Side-chain changes in a minibinder for bleomycin resistance protein

The target was the bleomycin resistance protein from Actinomycetota.

Target sequence: MTETIPILPSADLDVTARFWERFGFTTRGRWDEYLVLRHEDLAIELHFWLDATVDRWTNDVACYVRFPDPEAARACHAQWSRAEVPEPAVLSSPRDEPWGATEFHVIDLHGNLVRVGGFPAA

Starting binder sequence: RNYNIEYLEIQLKGLTVDVPIFTDDMSDSERHFGLAQLFIFIYENGLDEDDFRELKRRADEILSQ

Backbone model:
């Protein structure tokens, strides 16, 4: 199956790794300027490159994680909501849309926006 | 797109690694393009942190000549 893997900026790769491990990600590779994180159970992989200039308040990098249905997206949120999220990072509440979709988002410590959603399928 | 990046070819563990030459006048986009190219190759070929440090040492040695 074809995959799309985001590459996101980080000013401190160790901080980024510790942040995302709260949600069950593990380090698959760590080098001086690059980090590979994977959530094995959810099959989400995120890469990060070192960018000392990234500013949380101006960073507009985003990606979208699409689960096969709204229940899967809500289950992901239930898992991740058990972790304490340090300010100013964000784990939003899930929102159910009138058409049946469920959506939430994470903003990490460097301002990367990870949107997560699931839509009803046939 | 049309990034103007120069590379060193360095042999390590039987692999030819294209290592970007990072310069002070590179744009952020050019630098990130080169970084991703290098580290995706490193990751996909199972090279570890010690392998990367040796690669960097050899690159630095070549550039100092």
């Amino acid at each position: 199956m074809t995959e799309t893997i985001p590459i996101l900026p980080s000013a401190d790769l160790d901080v980024t790794a510790r942040f995302w491990e709260r949600f069950g990600f593990t380090t698959r590779g760590r080098w001086d300027e690059y980090l590979v994180l994977r959530h094995e159970d959810l099959a989400i992989e995120l890469h990060f490159w070192l960018d000392a200039t990234v500013d949380r308040w101006t960073n507009d990098v985003a990606c979208y994680v699409r689960f096969p249905d709204p229940e899967a997206a809500r289950a992901c949120h239930a898992q991740w909501s058990r972790a304490e999220v340090p300010e100013p990072a964000v784990l939003s509440s899930p929102r159910d849309e009138p058409w049946g979709a469920t959506e939430f988002h994470v903003i990490d410590l460097h301002g990367n926006l990870v949107r997560v959603g699931g839509f009803p399928a046939a | 797109r049309n990034y103007n990046i120069e590379y060193l070819e360095i042999q390590l563990k039987g692999l030819t690694v294209d290592v970007p030459i990072f310069t002070d006048d590179m744009s952020d986009s050019e630098r990130h393009f080169g970084l991703a190219q290098l580290f995706i190759f490193i990751y996909e070929n199972g090279l570890d942190e010690d392998d990367f440090r040796e690669l960097k040492r050899r690159a630095d040695e070549i550039l100092s000549q």

No experiment stands behind the structures or binding outcomes described here; all are computed predictions.

When introduced together into the starting binder, L47K and R53W impaired predicted binding. Leu47, in the binder's loop, had only grazed target Trp31, while Arg53, in helix 2, had formed a salt bridge with target Asp32. The variant could not be placed reliably on the target, so its new contacts were unknown. Tryptophan cannot replace a positive charge beside an aspartate, but either mutation could have caused the loss. The starting binder remained the current lead.

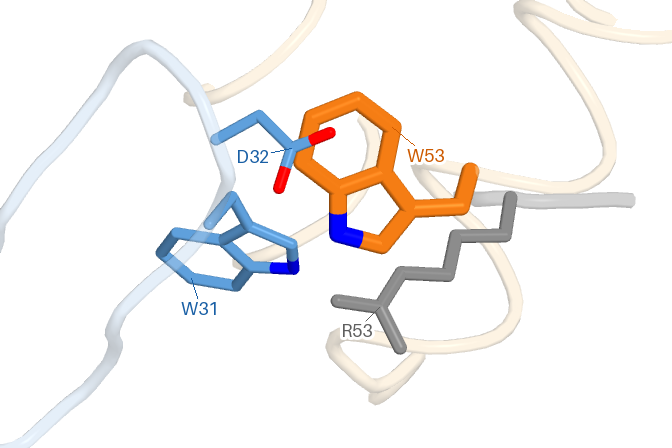
R53W near target Trp31 and Asp32, with the variant laid onto the earlier design's pose, the old side chain in gray, the new one in orange and target residues in blue. Here and below, any dashes link polar atoms that lie close in one sampled model; some don't hold up in repeat predictions, and the text doesn't count them.

With E49W, predicted binding came out weaker than for the current lead. Binder Glu49, in helix 2, had made only glancing contact with target Arg30 and Trp31, and the tryptophan design had no dependable binding pose. A bulky ring may have been hard to accommodate there, although no contacts were available to confirm it. The mutation was dropped.

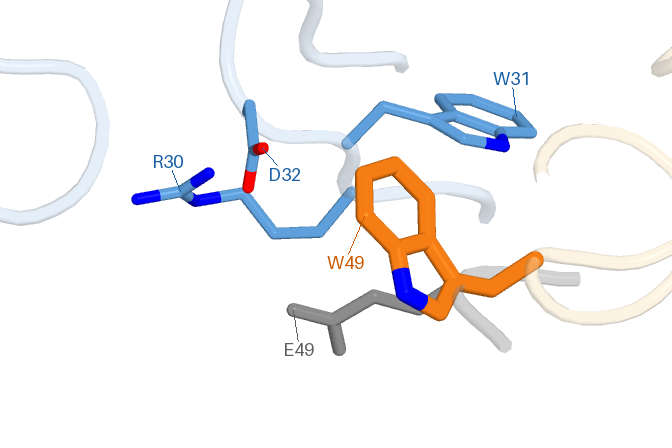
E49W beside target Arg30, Trp31 and Asp32.

Carrying D28R, the binder was predicted to bind better than the current lead. Asp28, in binder helix 1, had made no lasting contact with the target. Arginine packed against target Trp49 and Asp51 and formed a salt bridge with the aspartate, so a longer, positive side chain probably suited this acidic loop. Elsewhere, binder His32 gained a hydrogen bond to target Trp49, while binder Ala36 and Phe39 lost contact with target Trp49 and Glu33, respectively. This design became the current lead.

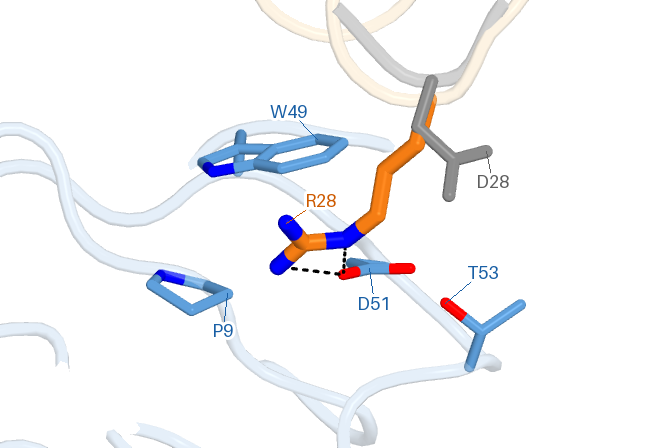
D28R with target Pro9, Trp49, Asp51 and Thr53.

Following L35K, modelled binding was reduced. Leu35, in binder helix 1, had rested against target Glu33. Lysine formed a salt bridge with that glutamate, lay against target Trp49 and hydrogen-bonded to the backbone of target Leu50. Binder Phe39 also regained contact with Glu33, but binder Arg31 lost its salt bridge to it. The lysine may therefore have merely replaced an existing charge pair while giving up a hydrophobic side chain. Leucine was kept.

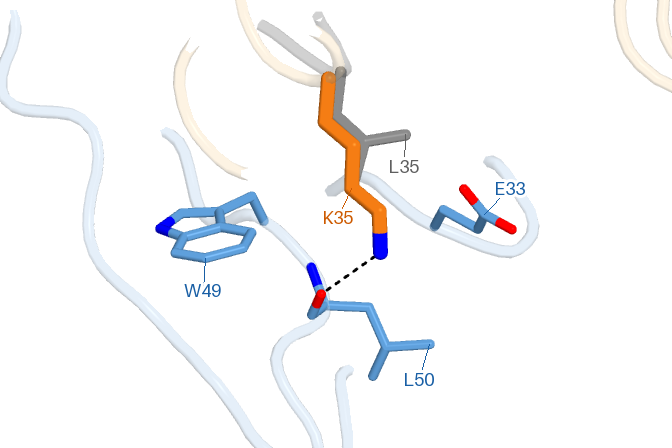
L35K with target Glu33, Trp49 and Leu50.

Introducing I42L into helix 1 raised the binder's predicted affinity. Both isoleucine and leucine packed against target Trp31, so the contacts did not explain the gain. Leucine branches farther from the backbone and generally favors a helix more, which may have improved either the fit against the ring or the stability of the helix. I42L joined D28R in the current lead.

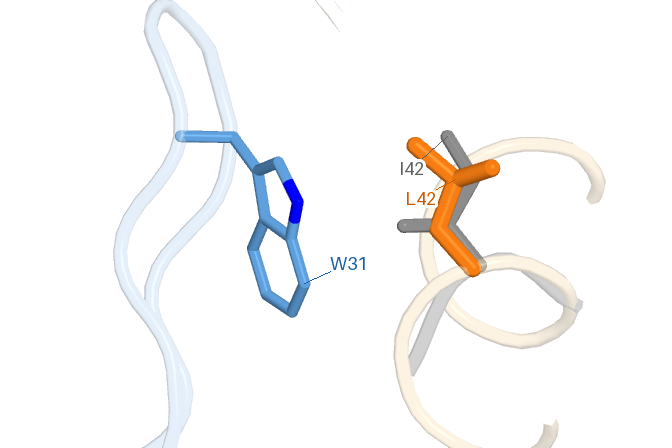
I42L beside target Trp31.

Compared with the current lead, the L35H design ranked lower for predicted binding. Histidine preserved the leucine's packing against target Glu33, added a hydrogen bond to it and reached target Trp49, while binder Phe52 lost contact with target Asp32. Both polar replacements at position 35 had now added contacts and fared worse, suggesting that their new bonds did not repay the cost of taking a polar group out of water. Leu35 again stayed.

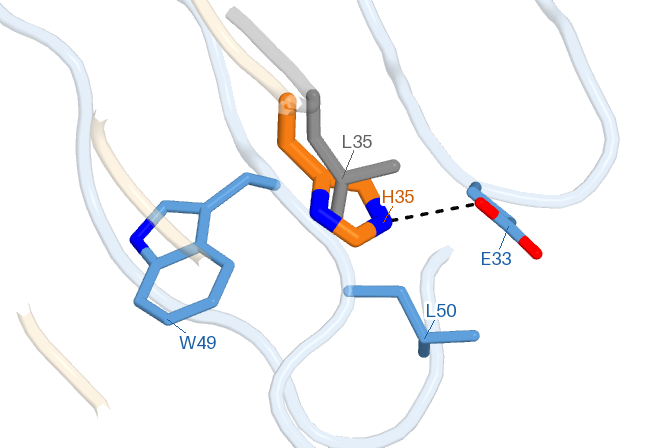
L35H with target Glu33, Trp49 and Leu50.

When introduced into the binder's loop, D48A had essentially no effect on predicted binding. Asp48 had hydrogen-bonded through its backbone to target Trp31, whereas alanine only brushed that residue. Neither this bond nor the acidic side chain seemed to contribute much, and the current lead was retained.

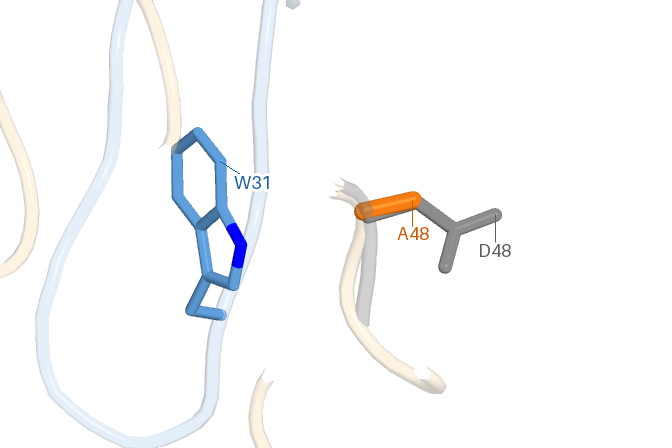
D48A near target Trp31.

With F52Y, computed binding came out stronger than for the current lead. Phe52, in binder helix 2, had lain against target Trp31 and Asp32. Tyrosine kept the Trp31 contact and both packed against and hydrogen-bonded to target Glu33, while binder Lys56 gained a salt bridge with target Asp32. The likely advantage was that tyrosine preserved the aromatic ring while offering a hydroxyl to the acidic loop next to the tryptophan. F52Y was carried forward.

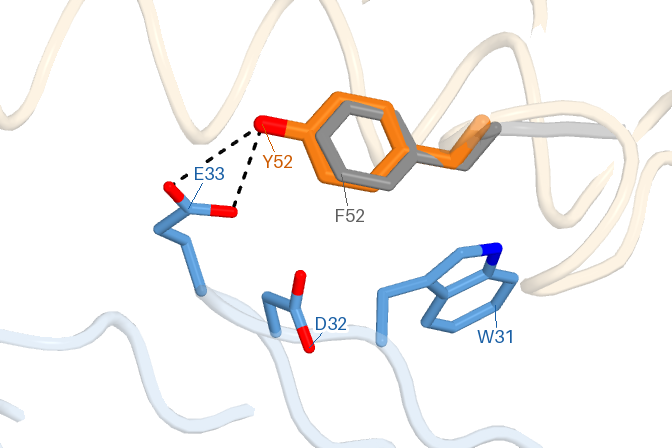
F52Y with target Trp31, Asp32 and Glu33.

Carrying K56Y, the binder fell behind the current lead in predicted binding. The salt bridge from Lys56, in helix 2, to target Asp32 disappeared, and tyrosine found no consistent partner. Binder Tyr52 shifted its packing from target Glu33 to Asp32, and binder Arg31 regained a salt bridge with Glu33. Removing a positive charge near these acidic residues was a plausible cause of the decline. Lysine was retained.

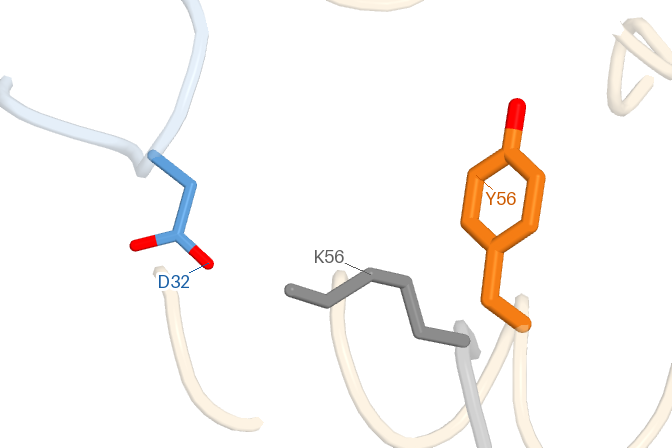
K56Y near target Asp32.

Following A36I, predicted binding was essentially unaltered. Ala36, in binder helix 1, had scarcely reached target Ile7 and Tyr34, and the larger isoleucine settled against Ile7. There appeared to be room for more hydrophobic bulk but little reward for supplying it, so the current lead kept alanine.

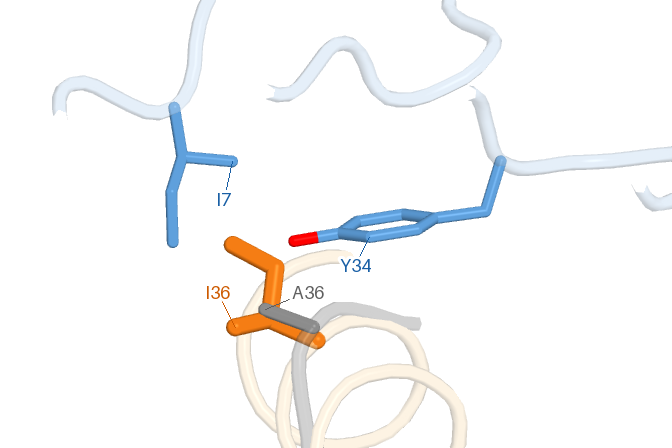
A36I with target Ile7 and Tyr34.

Introducing Y43R lowered the binder's expected affinity. Tyr43, in helix 1, had hydrogen-bonded to target Arg28 and packed among target Arg28, Trp31, Val36 and His47. Arginine kept only the Trp31 contact from that group and formed a salt bridge with target Glu45, while binder Ala36 gained contact with target Ile7. The new charge pair apparently could not make up for a ring that fitted broadly against the target's strands. The mutation was not kept.

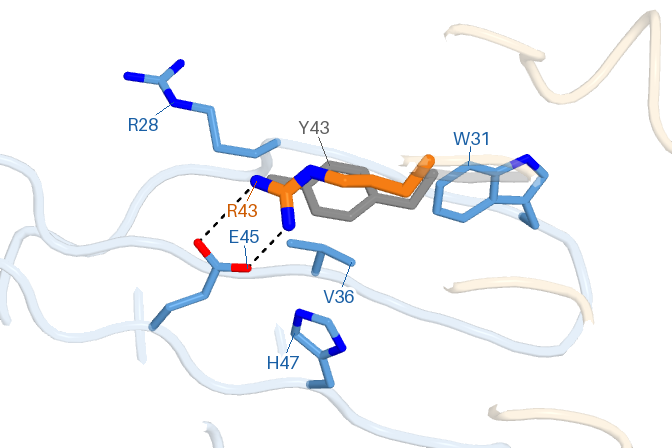
Y43R among target Arg28, Trp31, Val36, Glu45 and His47.

Set against the current lead, the Y43Q design ranked far lower for predicted binding. Glutamine still touched target Trp31 and Val36, but lost the hydrogen bond to target Arg28 and the packing against that arginine and target His47. Both replacements thus pointed to the value of the tyrosine's ring and hydroxyl. Glutamine may have fared worse than arginine because it had no salt bridge to offset the loss. Tyr43 stayed.

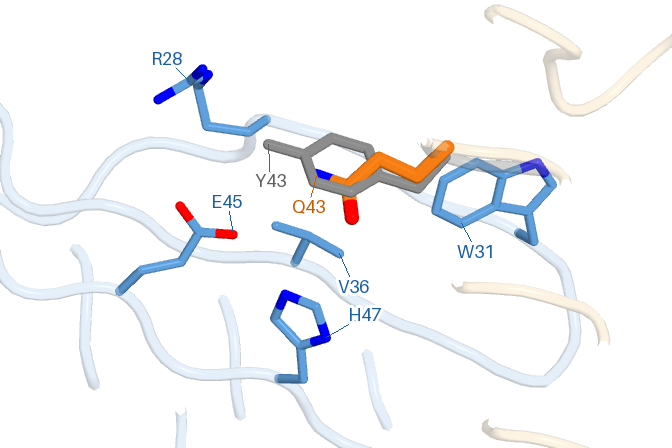
Y43Q among target Arg28, Trp31, Val36, Glu45 and His47.

When introduced together, L42V and Y52I impaired modelled binding. Binder Val42 still packed against target Trp31, but Ile52 hardly reached it and lacked the tyrosine's packing and hydrogen bond with target Glu33. Binder Lys56 switched its salt bridge from target Asp32 to Glu33, and binder Ala36 and Glu49 picked up contacts with target Ile7 and Asp32, respectively. The smaller side chains probably covered Trp31 less well, though their separate effects could not be told apart. Neither was adopted.

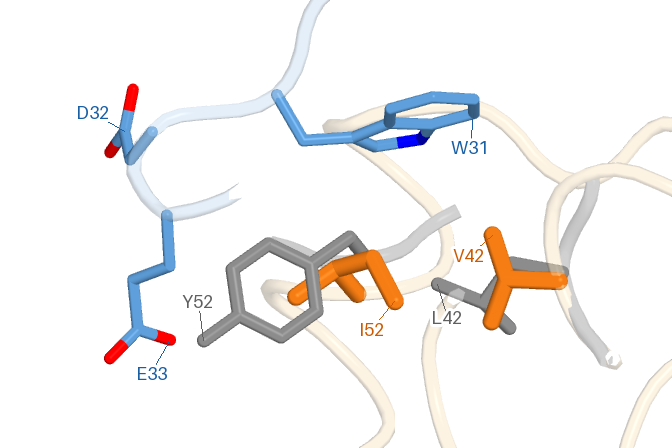
Y52I and L42V with target Trp31, Asp32 and Glu33.

With H32Q and E49Q, predicted binding came out stronger than for the current lead. In binder helix 1, His32 had touched target Ile7 and Trp49, and glutamine kept only the latter contact. In helix 2, Glu49 had by this stage been packing against target Trp31 and hydrogen-bonding to the backbone of target Asp32, which put its negative charge close to the aspartate's. Gln49 preserved those contacts, removed the repulsion and added a hydrogen bond to the Asp32 side chain. That offered a reasonable explanation, but neither mutation was tested alone. Both entered the current lead.

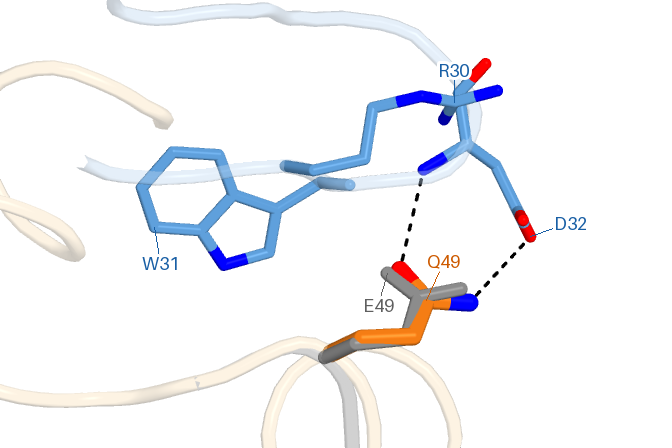
E49Q with target Arg30, Trp31 and Asp32.

Carrying D48P, the binder was about level with the current lead in predicted binding. Like alanine before it, proline gave up this loop residue's backbone hydrogen bond to target Trp31 and made only slight contact. Binder Arg53 replaced Lys56 as the salt-bridge partner of target Asp32, and binder Tyr52 lost its packing against target Glu33. Position 48 again looked tolerant, and aspartate was left in place.

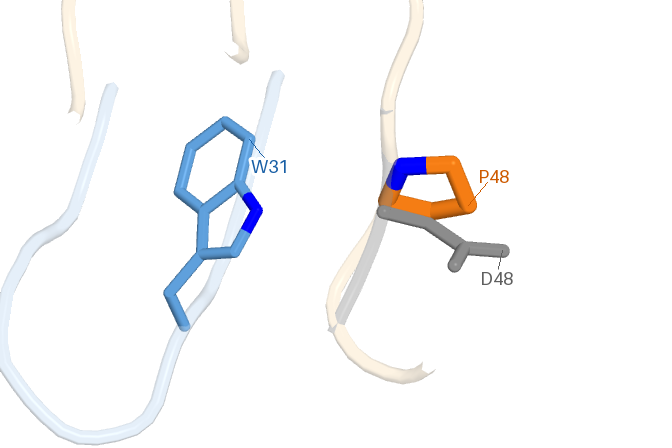
D48P near target Trp31.

Following K56R, computed binding was essentially unaltered. Arginine made no persistent target contact, so the lysine's salt bridge to target Asp32 was lost without evident cost. Loss of that bridge alone therefore could not explain the earlier result with tyrosine. A positive charge near the acidic loop may have mattered more than a particular pairing. The current lead kept Lys56.

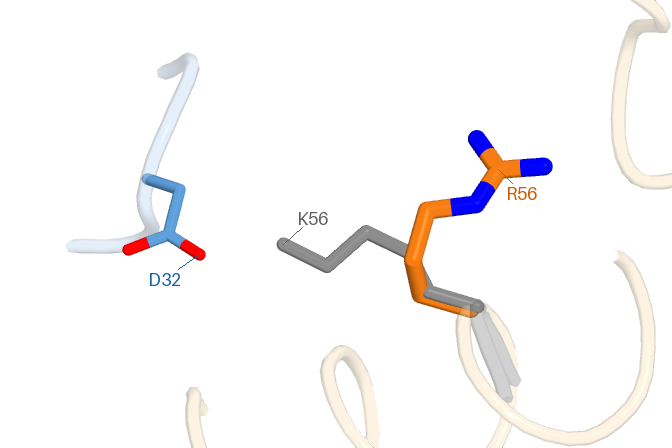
K56R near target Asp32.

Introducing R28W and Q49I together sharply lowered predicted affinity. Binder Trp28 still lay against target Trp49 but lost the arginine's packing and salt bridge with target Asp51. Binder Ile49 still touched target Trp31 but could not make the glutamine's hydrogen bonds to target Asp32. Binder Arg31 also lost its bond to the backbone of target Leu50, and binder Leu35 its contact with target Glu33. New packing of binder Ala36 against target Trp49 and a salt bridge from binder Arg53 to target Asp32 did not compensate. Removing polar partners from both acidic loops probably drove the large drop, with each mutation's share unknown. Both were discarded.

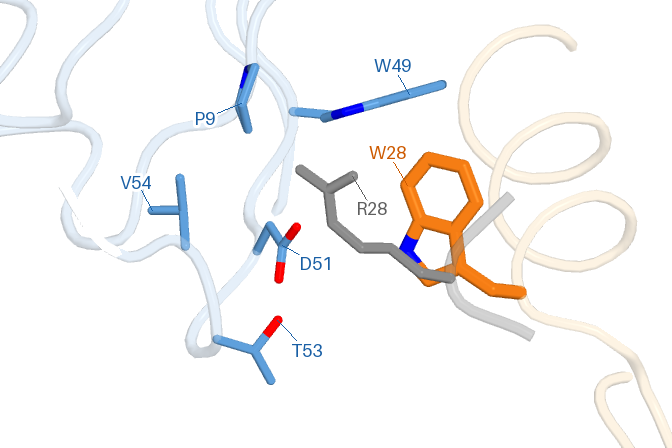
R28W with target Pro9, Trp49, Asp51, Thr53 and Val54.

Compared with the current lead, the L47F design ranked about equally for predicted binding. Leucine and phenylalanine at this loop position both hydrogen-bonded to target Trp31 through the binder's backbone, which may explain why the side chain made little difference. Binder Arg31 lost its hydrogen bond to the backbone of target Leu50 with no apparent penalty. The mutation was not carried forward.

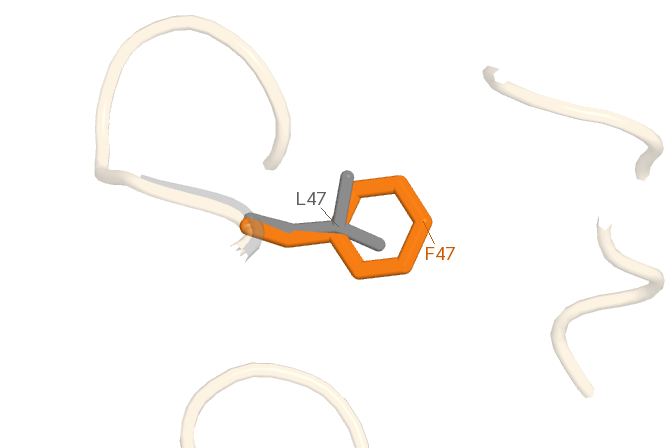
L47F in the binder, with no target residue close enough to be drawn.

When introduced together, A36M and L47Y had no appreciable effect on predicted binding. Binder Met36 packed against target Ile7, as alanine did in the current lead, and binder Tyr47 preserved the backbone hydrogen bond to target Trp31. Binder Tyr43 gained contact with target His47. The result agreed with the earlier tolerance of larger residues at both positions, and the current lead stood.

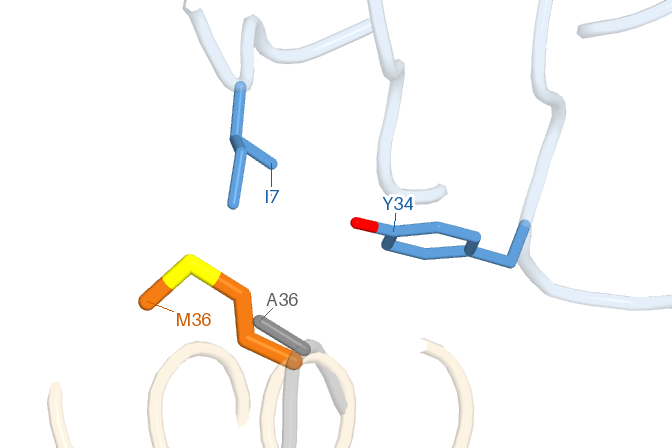
A36M with target Ile7 and Tyr34.

The best design overall carried D28R, H32Q, I42L, E49Q and F52Y. Its predicted binding was far better than that of the starting binder, and its interface was modelled with confidence.

Best binder sequence: RNYNIEYLEIQLKGLTVDVPIFTDDMSRSERQFGLAQLFIFLYENGLDQDDYRELKRRADEILSQ

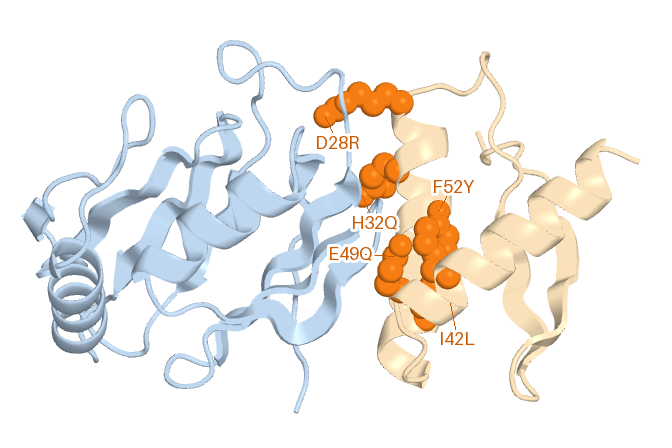
The whole final complex, with the target in pale blue, the binder in pale orange and the side chains that differ from the start as orange spheres.

Taken together, the predictions favored a binder that surrounded target Trp31 with aromatic and hydrophobic side chains, here Phe39, Leu42, Tyr43 and Tyr52. Tyrosine was preferred at binder position 43, where it also lay against target Arg28 and Val36, and at position 52, where it could hydrogen-bond to target Glu33. Leucine did better than isoleucine at binder position 42 and better than lysine or histidine at position 35. Target Trp49 provided a second packing surface, covered by binder Arg28, Gln32 and Leu35.

Along the target's acidic loops, the predictions favored positive or neutral polar partners: binder Arg28 for target Asp51, and binder Gln49 with lysine or arginine at position 56 near target Asp32. The support for Gln49 and Gln32 came only from paired mutations. Binder positions 36, 47 and 48 accepted the larger hydrophobic or loop replacements described without predicted gain, although the pair containing L47K fared worse. The changes to avoid, on these predictions, were trading Tyr43 for a flexible polar residue, making position 35 polar, shrinking positions 42 and 52 together, and putting acidic or bulky hydrophobic side chains where positions 28 and 49 faced the target's aspartates.